# Fitting a helical minibinder to a Streptomyces protein

A phenylalanine on a helix of the target, with a tryptophan as its next neighbor, formed the landmark of this binding site. The target was a putative peptidoglycan binding protein from Streptomyces, and the binder was a 66-residue minibinder with two helices joined by a loop. All structures and binding effects described here were computed, and none were measured.

Target sequence: MSAVDVRRVSVALSAAALMAGSLLGATAAQAKPGVANIGTGSGNKAGIKCVQRAFNAYAGTRLAVDGVYGKNTKDAVVNFQRFWHLPVDGTVGPNTGGTIEFMVARNNGGKDVWRTNGCWAVVPTKK

Starting binder: QLVTKEDVEALQKKFNDGFKQLMRRANGEPNEEGNPYTDEELKEQRRELKALRKEFEELERRYAAQ

The predicted pose of the binder on its target:
């Protein structure tokens, strides 16, 4: 929860500072470079399945875990974004992906299950 | 005024369960009459859950400061 609040405020205020921080020896825990946003038309089946499983487990959905970014998956992402005061764009970028990682950790005693289950590598996240 | 790890975990579970319920309702789970929850009902539940989040964050700060 605290990380989500910081990210919402920080995104508007410190986009440039975040980029500068990355250049000044960015922390190893930052978002994995090169993972594209996940949304309608994405071919990233593994990343989509990660989102679907996490939402079914912790966000009260009953999505098919089929790796297809369909209407049901998009609508669930939109509702998730509304609750967390993220940009409500129906896509999983680093802000939304990092908030999913936080949700997963909070449901697992603070353990970073997102990294150990392989999802961090295939879903855009914040460090 | 000691806060235990169990106190923190209990409040976290309460939040996690409430969040899951709110998201089910927002995603179309009907009420007992078979109707969708209204925007006002969802907004009220969201307000309550945000208050619970603040309570949890305060408890977590107290625990960390001990």

In the starting model, that phenylalanine, target Phe83, met both binder helices: Phe15, Phe19, Leu22 and Met23 from helix 1, and Arg46 and Leu49 from helix 2. Around it, helix 1 made hydrogen bonds to target Ala57, Asn79, Arg106 and Asn107. Each variant below was compared with the parent sequence, meaning the best design up to that point.

## 1. K50L

Binder Lys50, in helix 2, lay against target His85 and hydrogen-bonded to it. With leucine in its place, the variant was predicted to bind more tightly and became the parent sequence.

Leu50 packed against target Phe83, while binder Arg46 took over the contact with His85, forming hydrogen bonds to it and to the Phe83 backbone. The edit probably helped by adding nonpolar cover to the ring without leaving the histidine unpartnered.

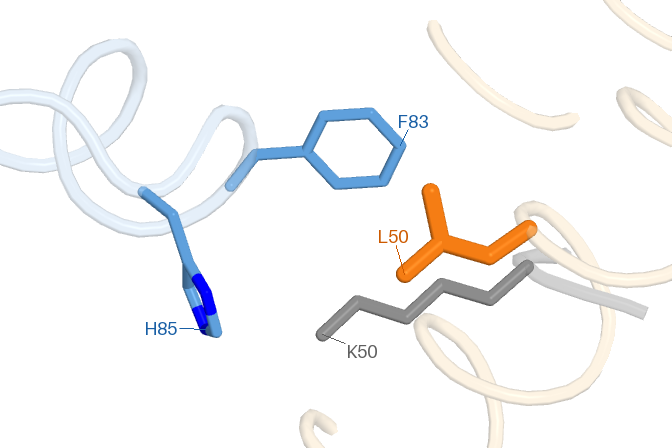
K50L, with the old side chain in gray, the new one in orange, and target Phe83 and His85 in blue. Throughout, dashed lines are the polar contacts of just the one model drawn; the description keeps to bonds found in a majority of the models.

## 2. R46T

Threonine replaced Arg46 of helix 2, which touched target Phe83 and His85 and made the hydrogen bonds just described. The calculation strongly disfavored the edit.

Thr46 kept only the packing against Phe83, and the binder shifted on the target. A short, branched side chain probably could not reach the polar partners available to arginine.

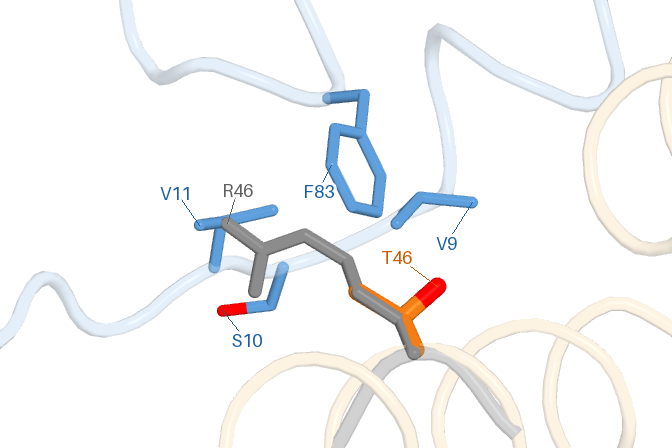
R46T, shown with target Val9, Ser10, Val11 and Phe83.

## 3. K20L

In helix 1, Lys20 hydrogen-bonded to the backbone of target Ala57 and rested against Tyr58 and Gly60. Changing it to leucine was predicted to destabilize the complex greatly.

The variant could not be placed on the target with confidence. Leucine can mimic the hydrocarbon stem of lysine but has no amino group to offer a backbone carbonyl, which may explain the loss.

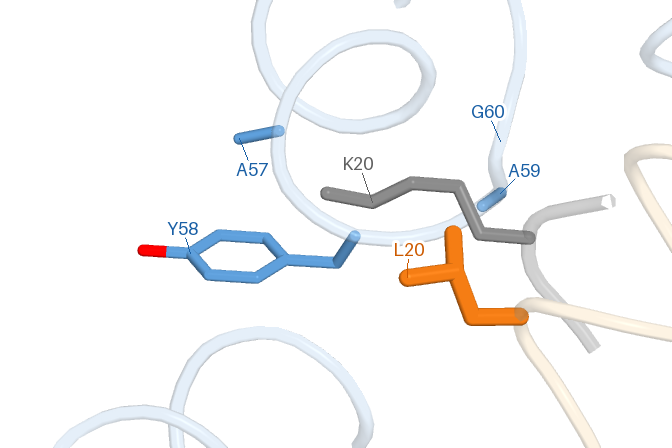
K20L beside target Ala57, Tyr58, Ala59 and Gly60.

## 4. R53F

Arg53 of helix 2, which leaned on target Trp84, was exchanged for phenylalanine. This variant was favored by the calculation, and R53F joined K50L in the parent sequence.

Phe53 touched target Trp84, Phe102 and Arg106, suggesting that a flat, nonpolar ring suited this aromatic patch better than a second positive charge near Arg106. Elsewhere, binder Phe15 gained contact with target Arg106, and binder Arg46 with target Arg82. In exchange, binder Gln12 and Arg46 lost hydrogen bonds to Arg106 and the Phe83 backbone, respectively, and binder Phe19 lost contact with target Met103.

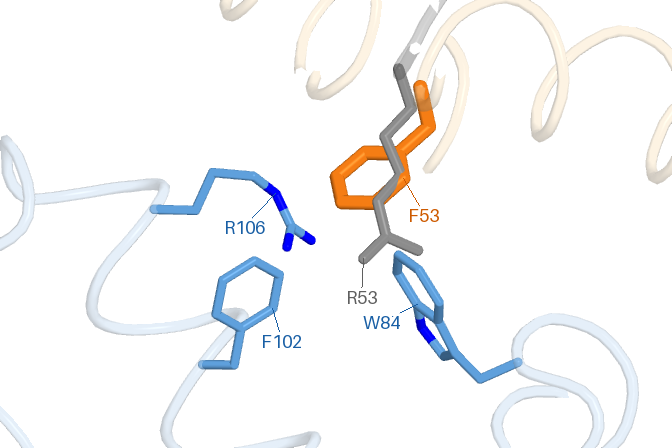
R53F with target Trp84, Phe102 and Arg106.

## 5. F19Y

Phe19 of helix 1 sat among target Ala59, Phe80, Phe83 and Trp84. The tyrosine variant, which added a hydroxyl to the ring, was predicted to bind far more weakly.

Tyr19 hydrogen-bonded to Trp84 but no longer packed against it or Phe80, and binder Gln12 and Phe15 lost their packing against target Arg106. The new bond, even with another from Gln12 to the Arg106 backbone, apparently did not repay the disturbance of a nonpolar pocket.

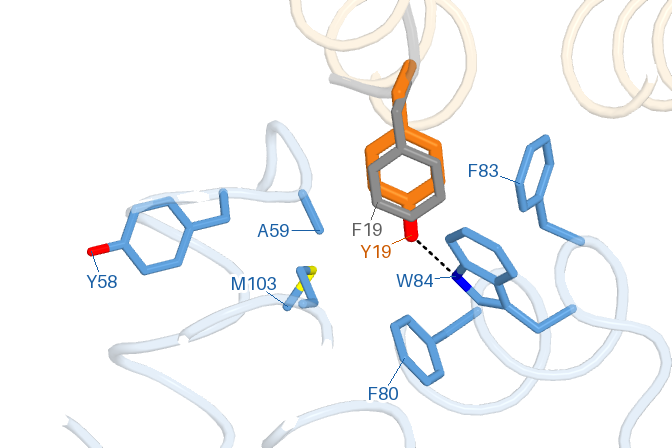
F19Y among target Tyr58, Ala59, Phe80, Phe83, Trp84 and Met103.

## 6. R24D

Aspartate was substituted for Arg24, a helix 1 residue lying against Gly60 in a target loop. A large destabilization of the complex was predicted.

No reliable binding arrangement emerged. Aspartate is short, oppositely charged and a poor helix former, and any of these might have mattered. The Gly60 contact alone did not explain so large an effect.

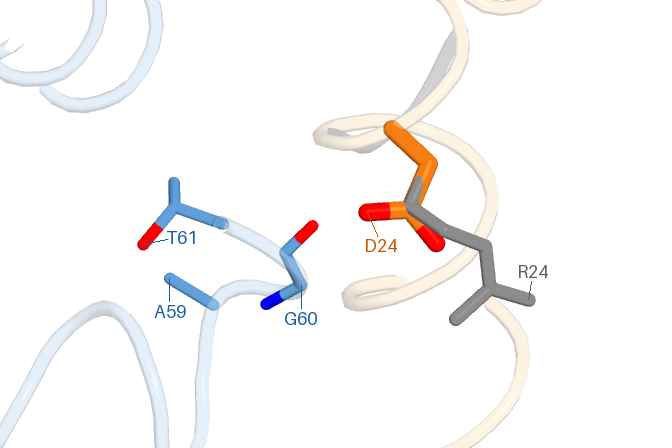
R24D next to target Ala59, Gly60 and Thr61.

## 7. F15Y

Binder Phe15, in helix 1, contacted target Phe83, Trp84 and Arg106. Tyrosine at this position was heavily disfavored by the calculation.

The model left the binder's placement uncertain. One plausible reason was that the hydroxyl crowded the target's rings, or had to shed water without finding a hydrogen-bond partner.

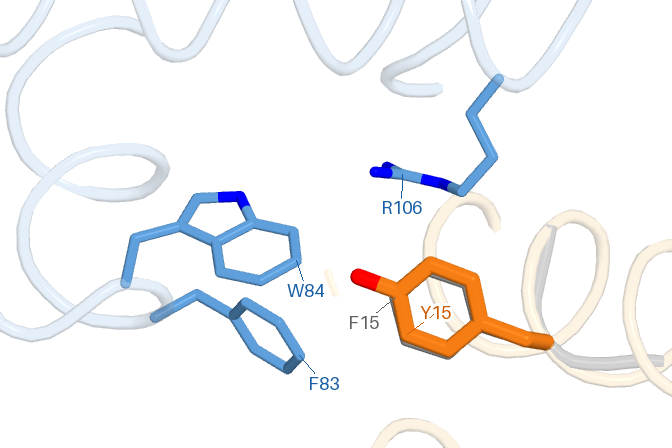
F15Y with target Phe83, Trp84 and Arg106.

## 8. F53V

Valine replaced Phe53, the helix 2 ring that touched target Trp84, Phe102 and Arg106. Predicted binding became much weaker, so the parent sequence kept its phenylalanine.

Val53 lost those partners and touched target Val9 instead, while binder Arg46 moved from target Arg82 back to His85. Being nonpolar was seemingly not enough here: the side chain also needed the reach to meet Trp84, which both arginine and phenylalanine had.

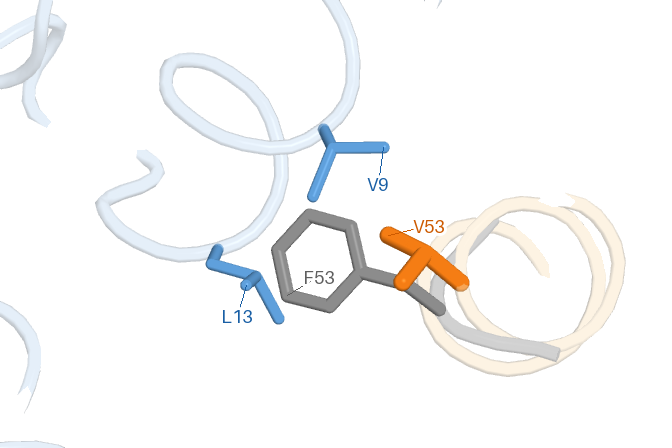
F53V, shown with target Val9 and Leu13.

## 9. L49D

Leu49 of helix 2 lay against target Phe83 and was changed to aspartate. The edit was predicted to destabilize the complex severely.

The calculation found no dependable position for this binder. A carboxylate is costly to remove from water, and a phenyl ring would probably have offered little in return.

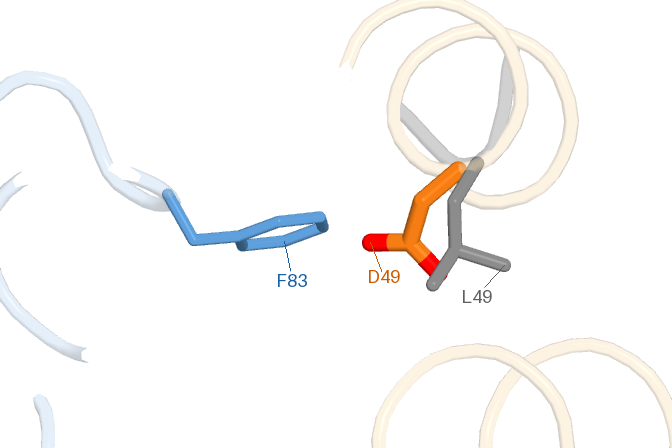
L49D beside target Phe83.

## 10. A10E

Glutamate took the place of Ala10, a helix 1 residue with no consistent target contact. Predicted binding was essentially unchanged, and the edit was not carried forward.

Glu10 also made no lasting contact, so its charge presumably stayed in water.

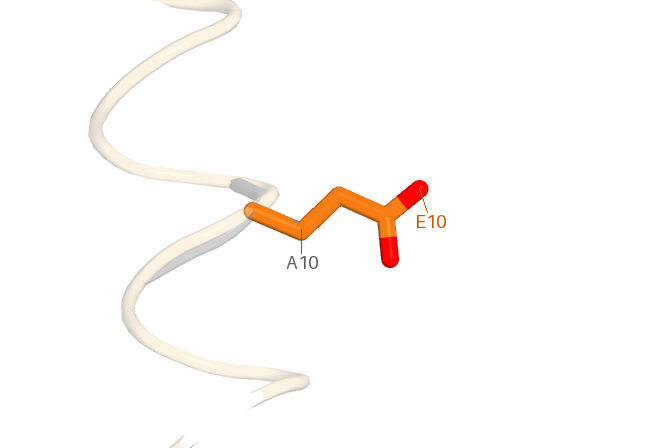
A10E, with no target residue near enough to be drawn.

## 11. L49I

Binder Leu49, still resting on target Phe83, was exchanged for its isomer isoleucine. The edit was predicted to stabilize the complex and entered the parent sequence alongside K50L/R53F.

Ile49 touched the same ring, but the binder shifted and its Gln12 gained a hydrogen bond to the backbone of target Arg106. Taken with L49D, this suggested that the position needed a nonpolar side chain whose exact shape adjusted how the binder sat.

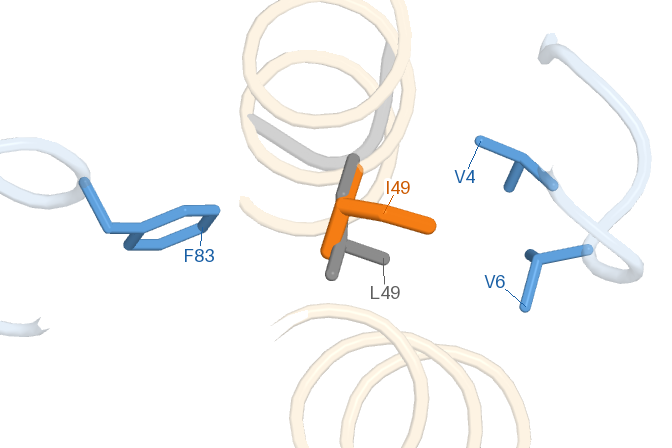
L49I with target Val4, Val6 and Phe83.

## 12. K14L

Lys14 of helix 1, which had no regular partner on the target, became leucine. The calculation neither favored nor disfavored the variant, and the parent sequence was retained.

Although the binder moved, Leu14 found no partner either. Extra nonpolar surface apparently offered nothing where it did not meet the target.

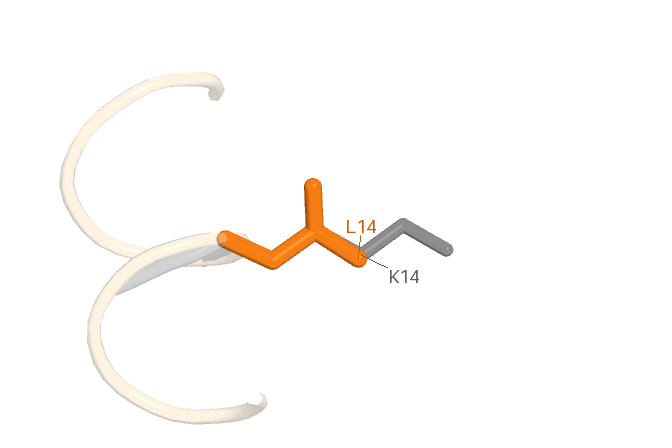
K14L, with no target residue within drawing distance.

## 13. A51K

In helix 2, Ala51 made no persistent contact with the target. A lysine variant was predicted to bind about as tightly as the parent sequence and was not kept.

Lys51 likewise stayed out of the interface. The binder shifted and its Phe56 met target Arg106, without evident benefit.

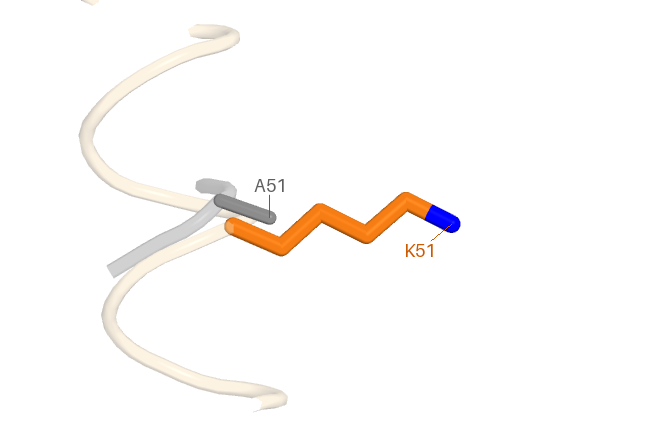
A51K, with no target residue close enough to appear.

## 14. K20E

Glutamate replaced binder Lys20, reversing the charge of the residue that bonded to the target Ala57 backbone and lay along Tyr58 and Gly60. This variant was predicted to bind much more weakly.

Glu20 only grazed those residues, the binder moved, and its Met23 lost contact with target Phe83. Neither glutamate nor leucine can donate a side-chain hydrogen bond to a carbonyl, so both results pointed to the amino group of lysine as the likely requirement.

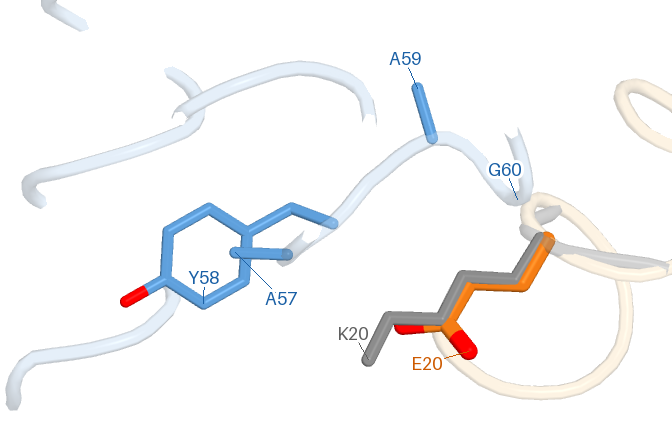
K20E near target Ala57, Tyr58, Ala59 and Gly60.

## 15. Y37M

Tyr37, in the loop between the binder's helices, had no stable contact with the target. Its replacement by methionine was strongly disfavored by the calculation.

The complex could no longer be modelled with confidence, and interface contacts did not explain why. The tyrosine may have supported the binder's own fold.

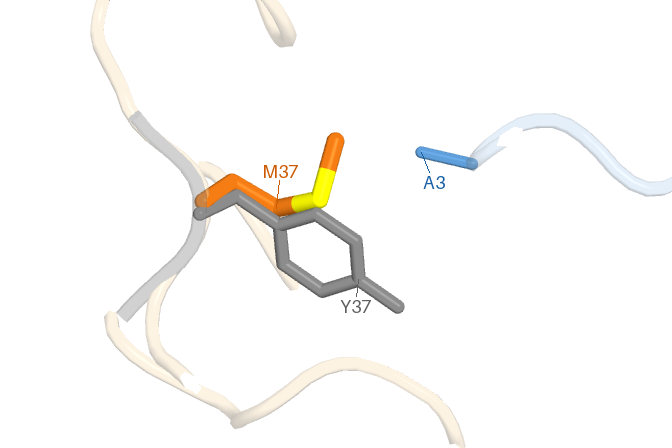
Y37M, shown with target Ala3.

## 16. R24S

Binder Arg24, which touched target Gly60, was shortened to serine. The variant was predicted to bind more weakly, and arginine stayed.

Ser24 still reached Gly60, but the binder shifted and its Arg46 lost contact with target Arg82. Serine cost less than aspartate had in an earlier parent sequence, consistent with a preference for a long, positive or helix-favoring residue.

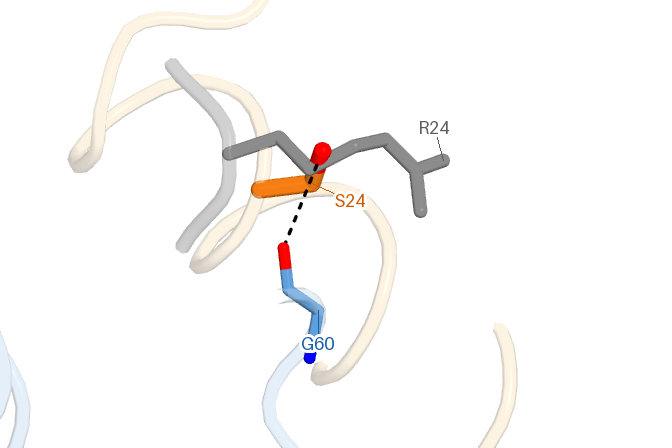
R24S beside target Gly60.

## 17. F15L

Leucine was substituted for binder Phe15, which now lay against target Phe83 and Trp84. The calculation predicted a sharply destabilized complex.

No trustworthy placement was found. Since both leucine and tyrosine fared badly, the position appeared to need the broad face of an aromatic ring without a polar tip.

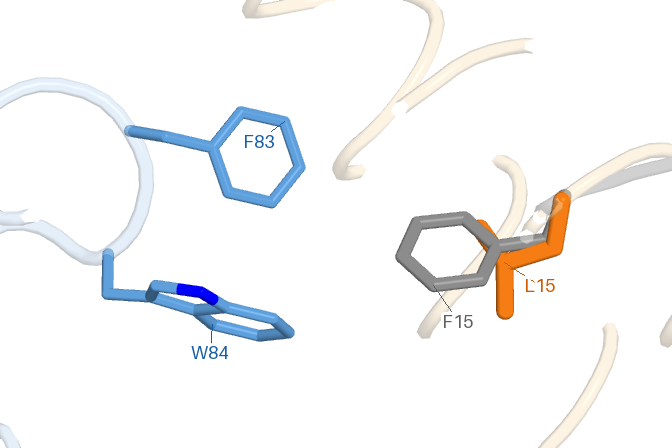
F15L with target Phe83 and Trp84.

## 18. R47Y

Arg47 of helix 2, which did not consistently touch the target, was changed to tyrosine. The predicted stability of the complex stayed about the same, and the edit was not adopted.

The binder shifted, but Tyr47 gained no steady contact. Unlike its neighbor Arg46, this residue probably faced away from the site.

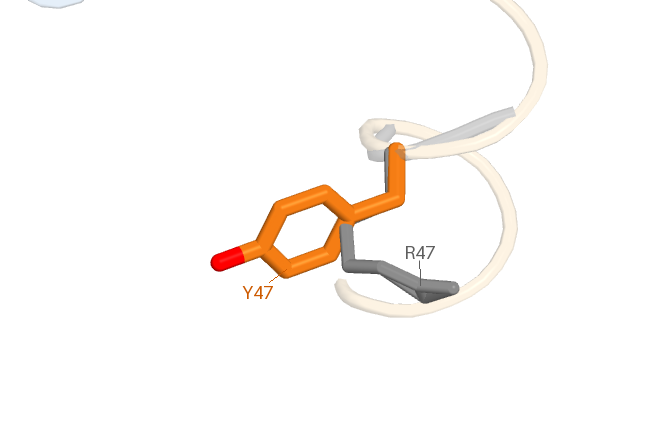
R47Y, with no target residue near enough to show.

## 19. F19V

Binder Phe19, now nestled among target Ala59, Phe80, Phe83 and Met103, was replaced by valine. Far weaker binding was predicted, and the parent sequence stood.

The variant had no well-defined position on the target. Valine was probably too small to fill a pocket for which tyrosine had seemed too polar or too long.

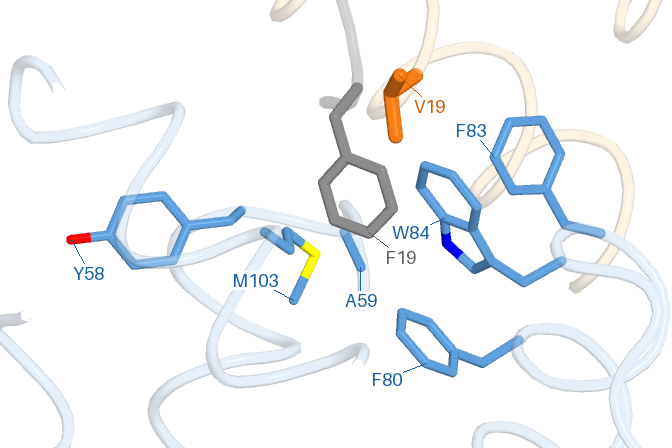
F19V among target Tyr58, Ala59, Phe80, Phe83, Trp84 and Met103.

## The final design and the target's preferences

The best design overall was L49I/K50L/R53F. It was predicted to bind far more tightly than the starting binder, and its interface was modelled with confidence.

Final binder: QLVTKEDVEALQKKFNDGFKQLMRRANGEPNEEGNPYTDEELKEQRREILALFKEFEELERRYAAQ

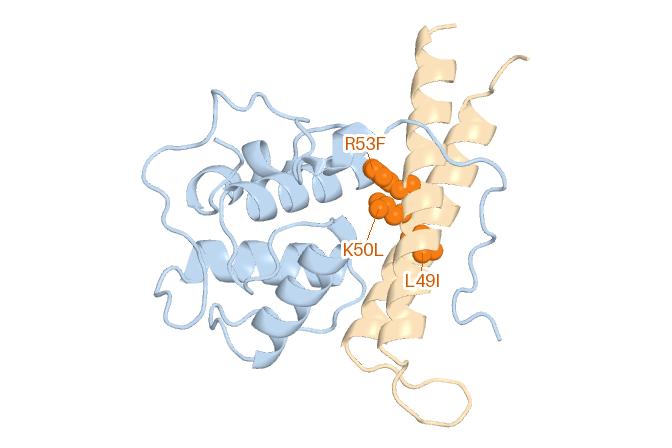
The whole final complex, with the target in pale blue, the binder in pale orange, and the side chains changed by L49I/K50L/R53F as orange spheres.

The predictions favored a binder that surrounded target Phe83 and Trp84 with well-fitted nonpolar side chains. On helix 1, this meant phenylalanine at positions 15 and 19, accompanied by Leu22 and Met23, which were never varied. On helix 2, it meant isoleucine at 49 against Phe83, leucine at 50 against both rings, and phenylalanine at 53 against Trp84.

Around that core, the predictions favored long, positively charged binder residues: Lys20 at the target Ala57 backbone, Arg24 at Gly60, and Arg46 along Arg82 and Phe83. Binder Gln12 hydrogen-bonded to the backbone of target Arg106, binder Asn16 to Asn107, and binder Asn27 and the Ala26 backbone to Asn79, although no edit tested these positions. Binder positions 10, 14, 47 and 51 tolerated the one substitution tried at each.

The edits to avoid, according to the calculation, were a hydroxyl on the rings at 15 or 19, smaller aliphatic residues at 15, 19 or 53, acidic residues at 20, 24 or 49, and shorter neutral residues at 20, 24 or 46. The predictions also favored keeping Tyr37 in the binder's loop, even though it made no steady contact with the target.